# Helices 2 and 3 of a Minibinder at the Surface of a Mor Transcription Activator Family Protein

The target was a Mor transcription activator family protein from *Desulfovibrio*, possibly a single domain of it.

Target sequence: MTTSPSDEFLADLEQVLKDQGVEPDKARAAAVAIGVQWGGQSVYIRLRGLYLARAIAAAFDGSNAGELATRFRVSRAQVYKLLARVRGADKPAAPQLEQARLPGT

Starting minibinder, the first parent: MSEFIKKLEREADRIFEELKGSKLGESAARLQRSRKRQLKALEEAAAENGDEEESDAEYRSFFRINLAAFELLRELANQ

All structures and binding effects described here were computed; none was measured in the laboratory.

## Helix 3 beside F9 and G39

The first design carried A69→I, in helix 3 of the binder. Scoring of this substitution against the target placed it far below the parent in predicted binding. In the parent, the small A69 side chain lay against target residues F9 and L13. With I69 the model settled on no reliable placement, so no new contacts could be read. The bulkier side chain may have been too large for the space beside F9 and L13.

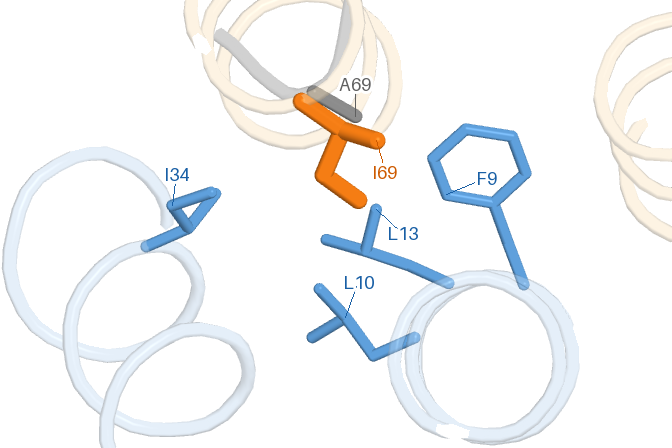
Close-up of A69→I, with the variant laid onto the earlier design's pose: the old side chain is gray, the new one orange, and target residues F9, L10, L13 and I34 blue. Throughout, dashed lines are the polar contacts of just the one model drawn; a bond that most other predictions lack is treated as absent in the text.

The next design combined S61→D/F62→Y, neighbors in helix 3. Once both were considered, binding to the target was expected to decrease relative to the parent. Binder S61 had touched target G39; D61 kept that contact and added a hydrogen bond to the backbone of G40. Y62 stayed against P5 and S6, as F62 had. The contacts therefore do not account for the loss, and the pair was not separated.

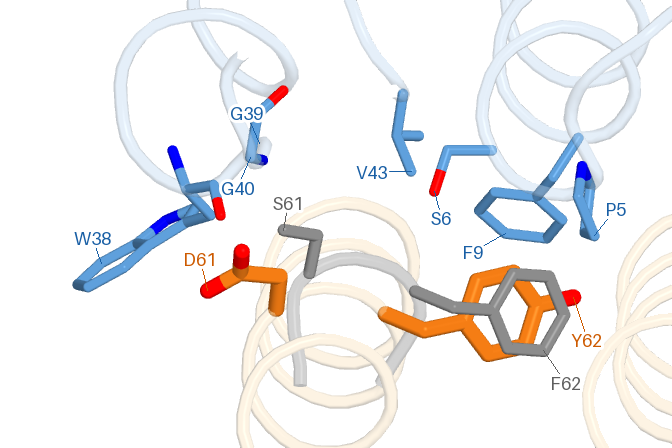
Close-up of S61→D/F62→Y, with target residues P5, S6, F9, W38, G39, G40 and V43.

Position 69 was then changed again, this time by A69→M. Bearing this substitution, the binder was predicted to bind the target far less strongly than the parent. The alanine contacts with F9 and L13 were again the ones at stake, and again no dependable pose emerged. Methionine is flexible where isoleucine is branched, but both are larger than alanine, so size is the likelier common difficulty.

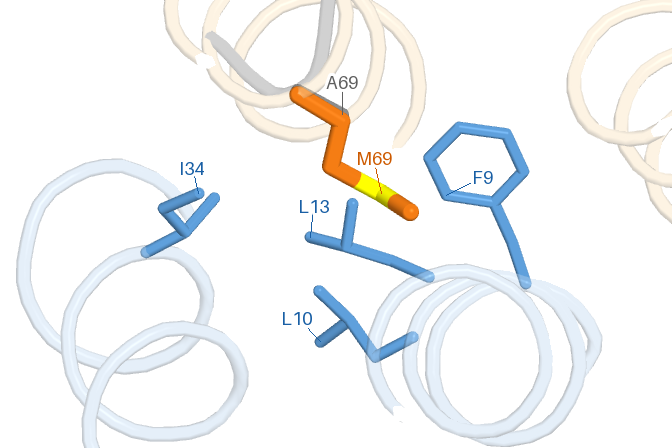
Close-up of A69→M, with the variant laid onto the earlier design's pose and target residues F9, L10, L13 and I34.

## Helix 2 and its leading loop near D12 and Q20

S34→Y altered helix 2 of the binder, where S34 hydrogen-bonded to target D12 and rested against it. Scoring of S34→Y against the target placed it far below the parent in predicted binding. The model gave no trustworthy pose for Y34, so the fate of the D12 contact is unknown. Tyrosine can also hydrogen-bond, which suggests that its bulk, rather than its polarity, was the problem.

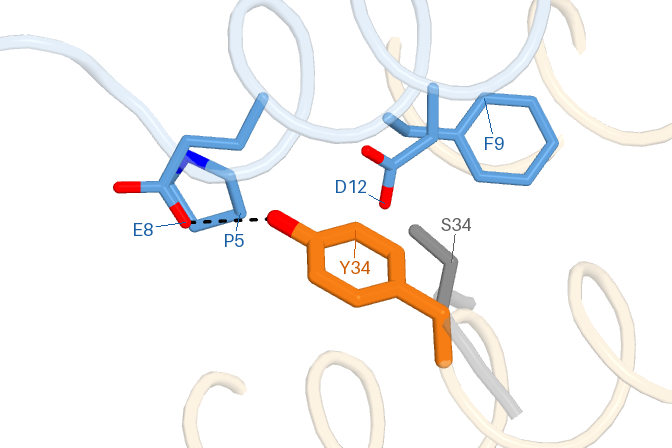
Close-up of S34→Y, with target residues P5, E8, F9 and D12.

L24→F lay in the loop before helix 2. Once this substitution was considered, binding to the target was expected to stay about level with the parent. L24 packed against target Q20, and F24 did the same. Exchanging one hydrophobic side chain for another probably changed little at this contact. The substitution was not carried forward.

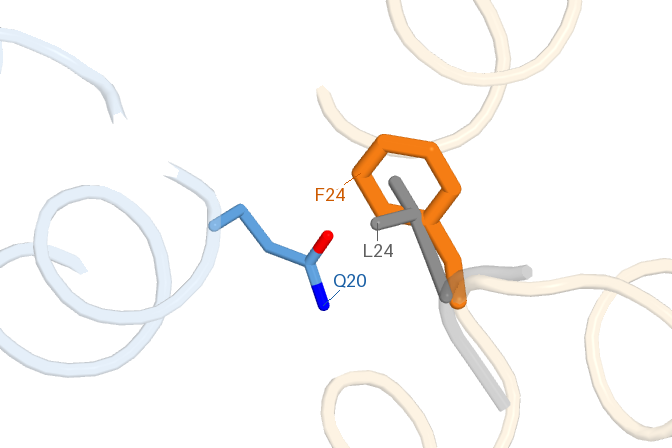
Close-up of L24→F, with the old binder laid onto the new pose and target residue Q20.

## Around L17, P5 and E8

L72→A shortened a side chain in helix 3. Bearing this substitution, the binder was predicted to bind the target far less strongly than the parent. L72 had packed against target L17; A72 lost that contact and made only a marginal one with I34. Elsewhere, binder L31 lost V16 and binder F62 lost S6. The smaller side chain probably left too little hydrophobic surface to cover L17.

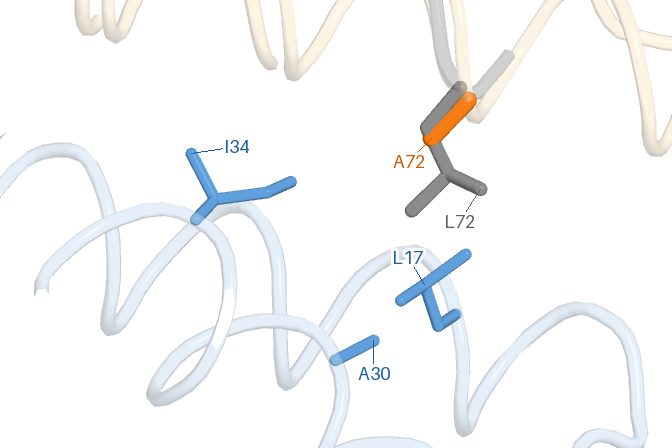
Close-up of L72→A, with target residues L17, A30 and I34.

Q38→N shortened a polar side chain in helix 2. Scoring of this substitution against the target placed it above the parent in predicted binding, and N38 was carried forward. Q38 had touched target P5, E8 and F9, whereas N38 kept only P5. Binder L31 also lost its contacts with D12 and V16. The contact list shrank, so it does not explain the predicted gain.

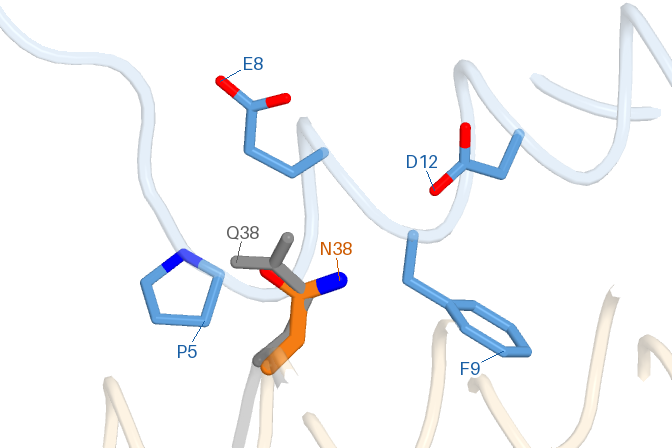
Close-up of Q38→N, with target residues P5, E8, F9 and D12.

The following design joined R30→W in helix 2 to R64→D in helix 3. Once both were considered, binding to the target was expected to decrease greatly relative to the parent. R30 had formed a salt bridge with target D19 and packed against V16, while R64 had packed against target W38. No pose could be trusted for the double variant. Tryptophan cannot replace the charge pairing with D19, which may have contributed, but the two substitutions were not tested apart.

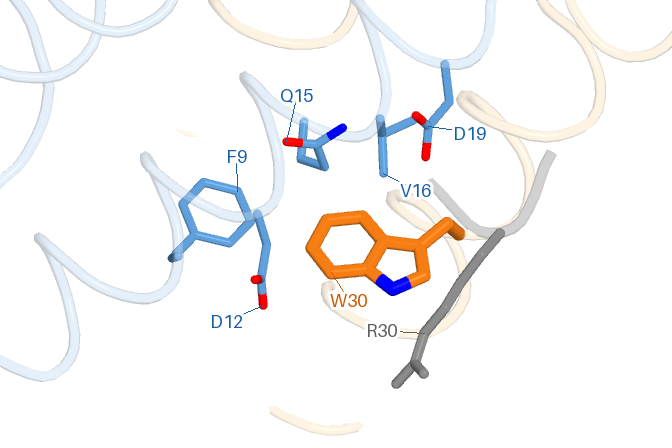
Close-up of R30→W, with target residues F9, D12, Q15, V16 and D19.

A41→R placed a long, positively charged side chain in helix 2. Bearing this substitution, the binder was predicted to bind the target more strongly than the parent, and R41 joined N38 in the new parent. A41 had made only slight contact with target P5. R41 packed against P5, formed a salt bridge with E8 and hydrogen-bonded to the backbone of T3. Binder L31 regained D12 and V16, and binder R37 gained a salt bridge with E8. The added charge pairing with acidic E8 plausibly helped.

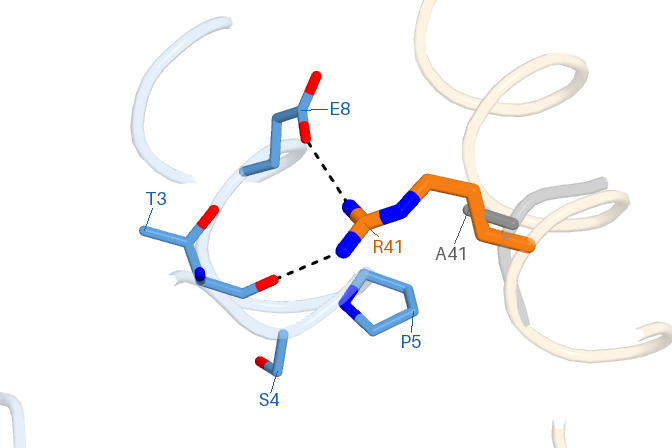
Close-up of A41→R, with target residues T3, S4, P5 and E8.

## The hydrophobic center, from I34 to F9

A68→Y enlarged a helix 3 side chain that packed against target I34. Scoring of A68→Y against the target placed it below the parent in predicted binding. Y68 kept I34 and added a contact with target W38, so the contacts alone do not explain the loss. The greater bulk may have carried a cost that they do not show.

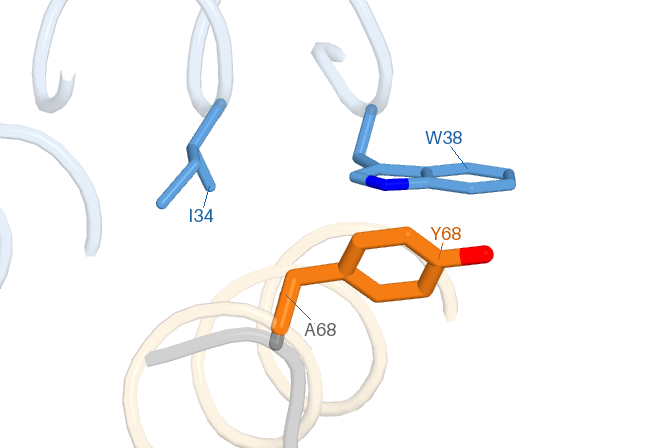
Close-up of A68→Y, with target residues I34 and W38.

L31→G removed a side chain from helix 2. Once this substitution was considered, binding to the target was expected to decrease greatly relative to the parent. L31 had packed against target F9, D12, L13 and V16, more residues than most binder positions reached. The variant gave no reliable pose. Glycine has no side chain with which to fill that hydrophobic area, a likely reason for the predicted loss.

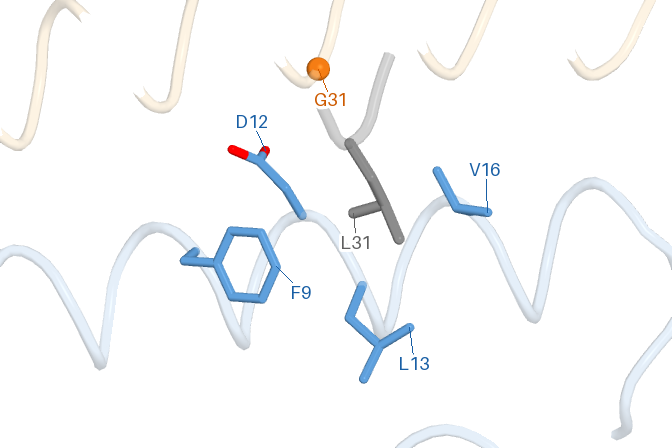
Close-up of L31→G, with the variant laid onto the earlier design's pose and target residues F9, D12, L13 and V16.

The next design paired L42→M in helix 2 with N66→Q in helix 3. Bearing both substitutions, the binder was predicted to bind the target less strongly than the parent. M42 remained against target P5, as L42 had been, and Q66 remained against F9, as N66 had been. The contacts offer no explanation, and neither substitution can be singled out.

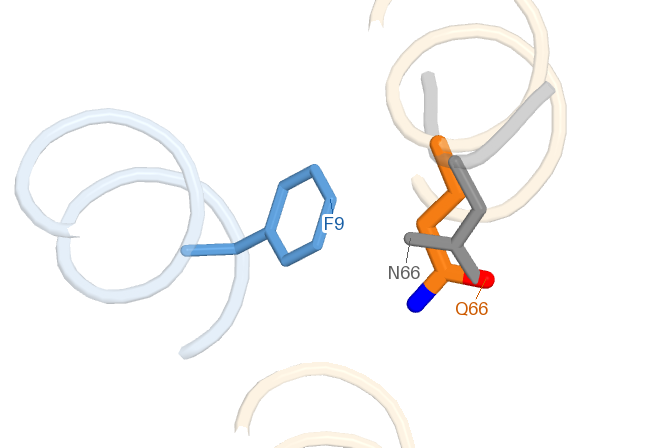
Close-up of N66→Q, with target residue F9.

I65→M/L67→I changed two hydrophobic residues in helix 3. Scoring of the pair against the target placed it above the parent in predicted binding, and both were carried forward. I65 had packed against target F9, L10, I34 and W38. M65 kept the last three and exchanged F9 for S6, while binder F62 gained F9. Position 67 had no steady target contact before or after. The flexible methionine may have suited this mixed surface, but the pair was not separated.

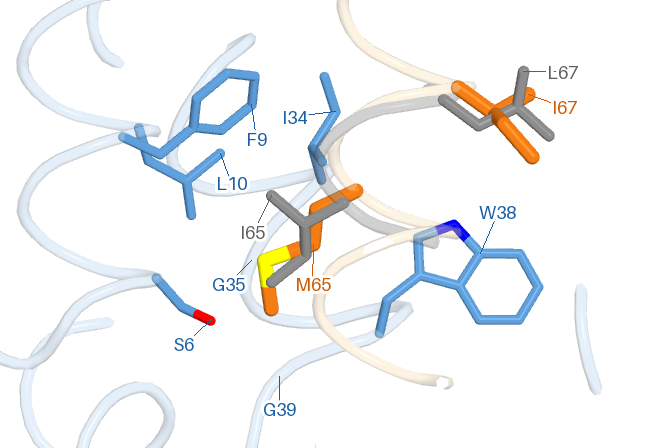
Close-up of I65→M/L67→I, with target residues S6, F9, L10, I34, G35, W38 and G39.

## Helix 2 along E8 and D12

N38→W revisited a position already changed in the parent. Once this substitution was considered, binding to the target was expected to decrease greatly relative to the parent. Binder N38 had touched target P5 and E8; its tryptophan replacement kept only P5. Binder R37 lost its salt bridge with E8, and R41 its hydrogen bond to the T3 backbone. New contacts appeared from S27 to V16 and from R30 to Q15 and D12, the last a salt bridge. The large aromatic side chain may have disturbed the polar contacts around E8.

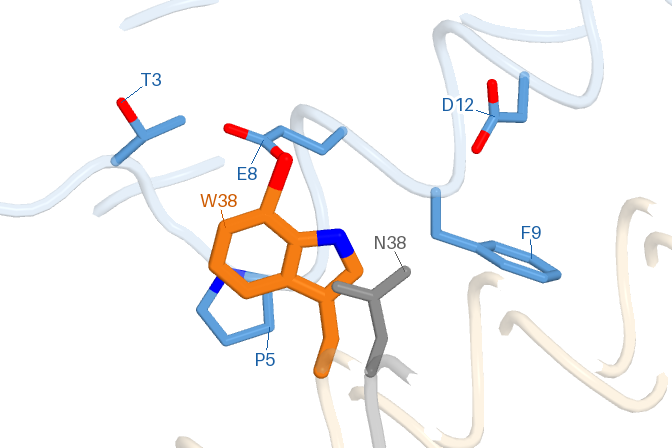
Close-up of N38→W, with target residues T3, P5, E8, F9 and D12.

R41→Y/L73→R changed helices 2 and 3 together. Bearing both substitutions, the binder was predicted to bind the target far less strongly than the parent. R41 had held E8 through a salt bridge, the T3 backbone through a hydrogen bond, and P5 through packing. L73 had only grazed V16 and L17. No dependable pose was found. Tyrosine cannot supply the positive charge that faced E8, a possible factor, though the effect of R73 was not isolated.

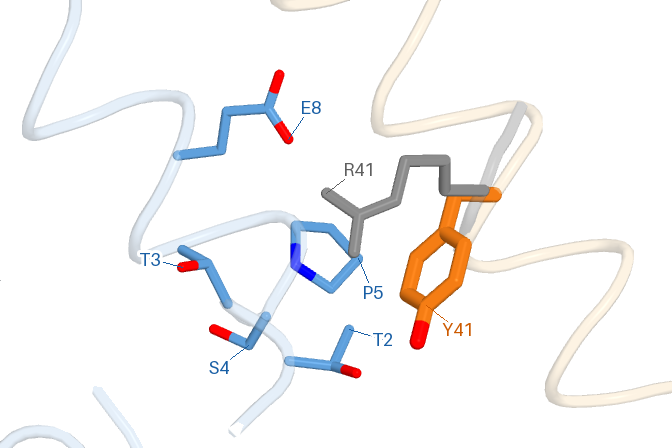
Close-up of R41→Y, with the variant laid onto the earlier design's pose and target residues T2, T3, S4, P5 and E8.

S34→V replaced the small polar residue facing target D12. Scoring of S34→V against the target placed it far below the parent in predicted binding. V34 packed against E8 and F9 instead, and the hydrogen bond to D12 disappeared. Binder R37 lost its salt bridge with D12, R30 its contact with V16, and N38 its contact with E8. Gains were a hydrogen bond from N38 to the P5 backbone, and packing of S27 on V16 and S61 on I45. Valine's side chain cannot hydrogen-bond, which probably contributed.

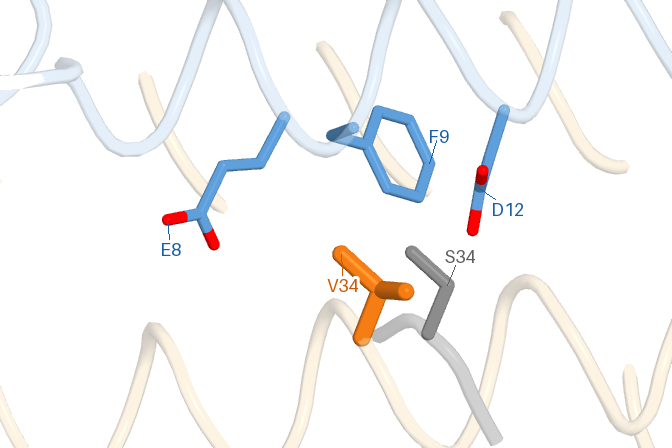
Close-up of S34→V, with target residues E8, F9 and D12.

S34→E/R37→T changed two helix 2 residues that both engaged D12. Once the pair was considered, binding to the target was expected to decrease greatly relative to the parent. E34 still lay against D12, but brought a like charge close to it. R37 had formed salt bridges with E8 and D12, whereas T37 had no steady target contact. Repulsion at D12 and the lost positive charge are both plausible causes, which the pair does not separate.

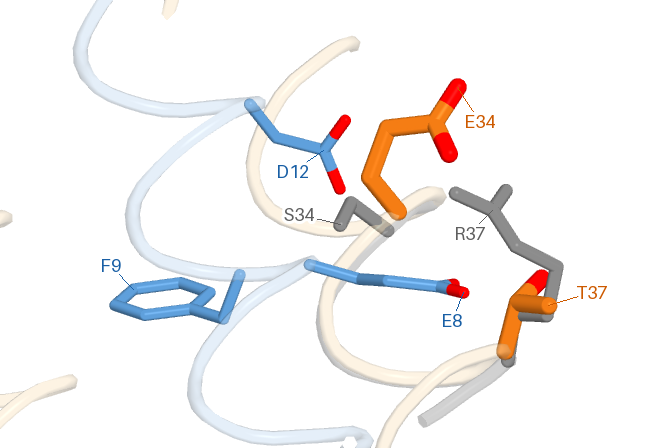
Close-up of S34→E/R37→T, with target residues E8, F9 and D12.

## The assembled interface

The best design overall was the parent carrying Q38→N, A41→R, I65→M and L67→I. It was predicted to bind far more strongly than the starting design, with a confidently modelled interface.

Sequence of the best design: MSEFIKKLEREADRIFEELKGSKLGESAARLQRSRKRNLKRLEEAAAENGDEEESDAEYRSFFRMNIAAFELLRELANQ

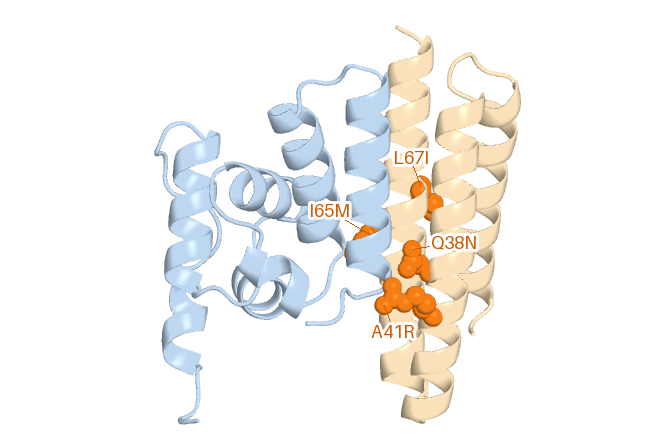
The whole final complex, with the target pale blue, the binder pale orange, and the side chains that differ from the start shown as orange spheres.

## What this target wants from a binder

The predictions favor a binder that meets the target with two helices, one largely matching its acidic residues and the other its hydrophobic ones. On helix 2, they favor a small hydroxyl-bearing residue at S34 beside D12: tyrosine and valine there both scored far worse, as did glutamate when paired with the loss of R37. Arginine at 41 is favored near E8 and P5. R37 and R30 also form salt bridges with acidic target residues, but were altered only alongside other positions, so their separate worth is uncertain. At position 38, asparagine was favored over glutamine and tryptophan, for reasons the contacts leave open.

The predictions also favor keeping leucine at 31, against F9, L13 and their neighbors, and at 72, against L17. Alanine is favored at 69, where both larger side chains scored far worse, and at 68, where tyrosine did. Methionine at 65 is a promising partner for L10, I34 and W38, although it was tested only with L67→I. Position 24 tolerated either leucine or phenylalanine. What the predictions advise against is bulk at 34, 68 or 69, negative charge facing D12, and trimming of the leucines that cover the hydrophobic patch. Added contacts alone were a poor guide: some designs gained them and still scored worse.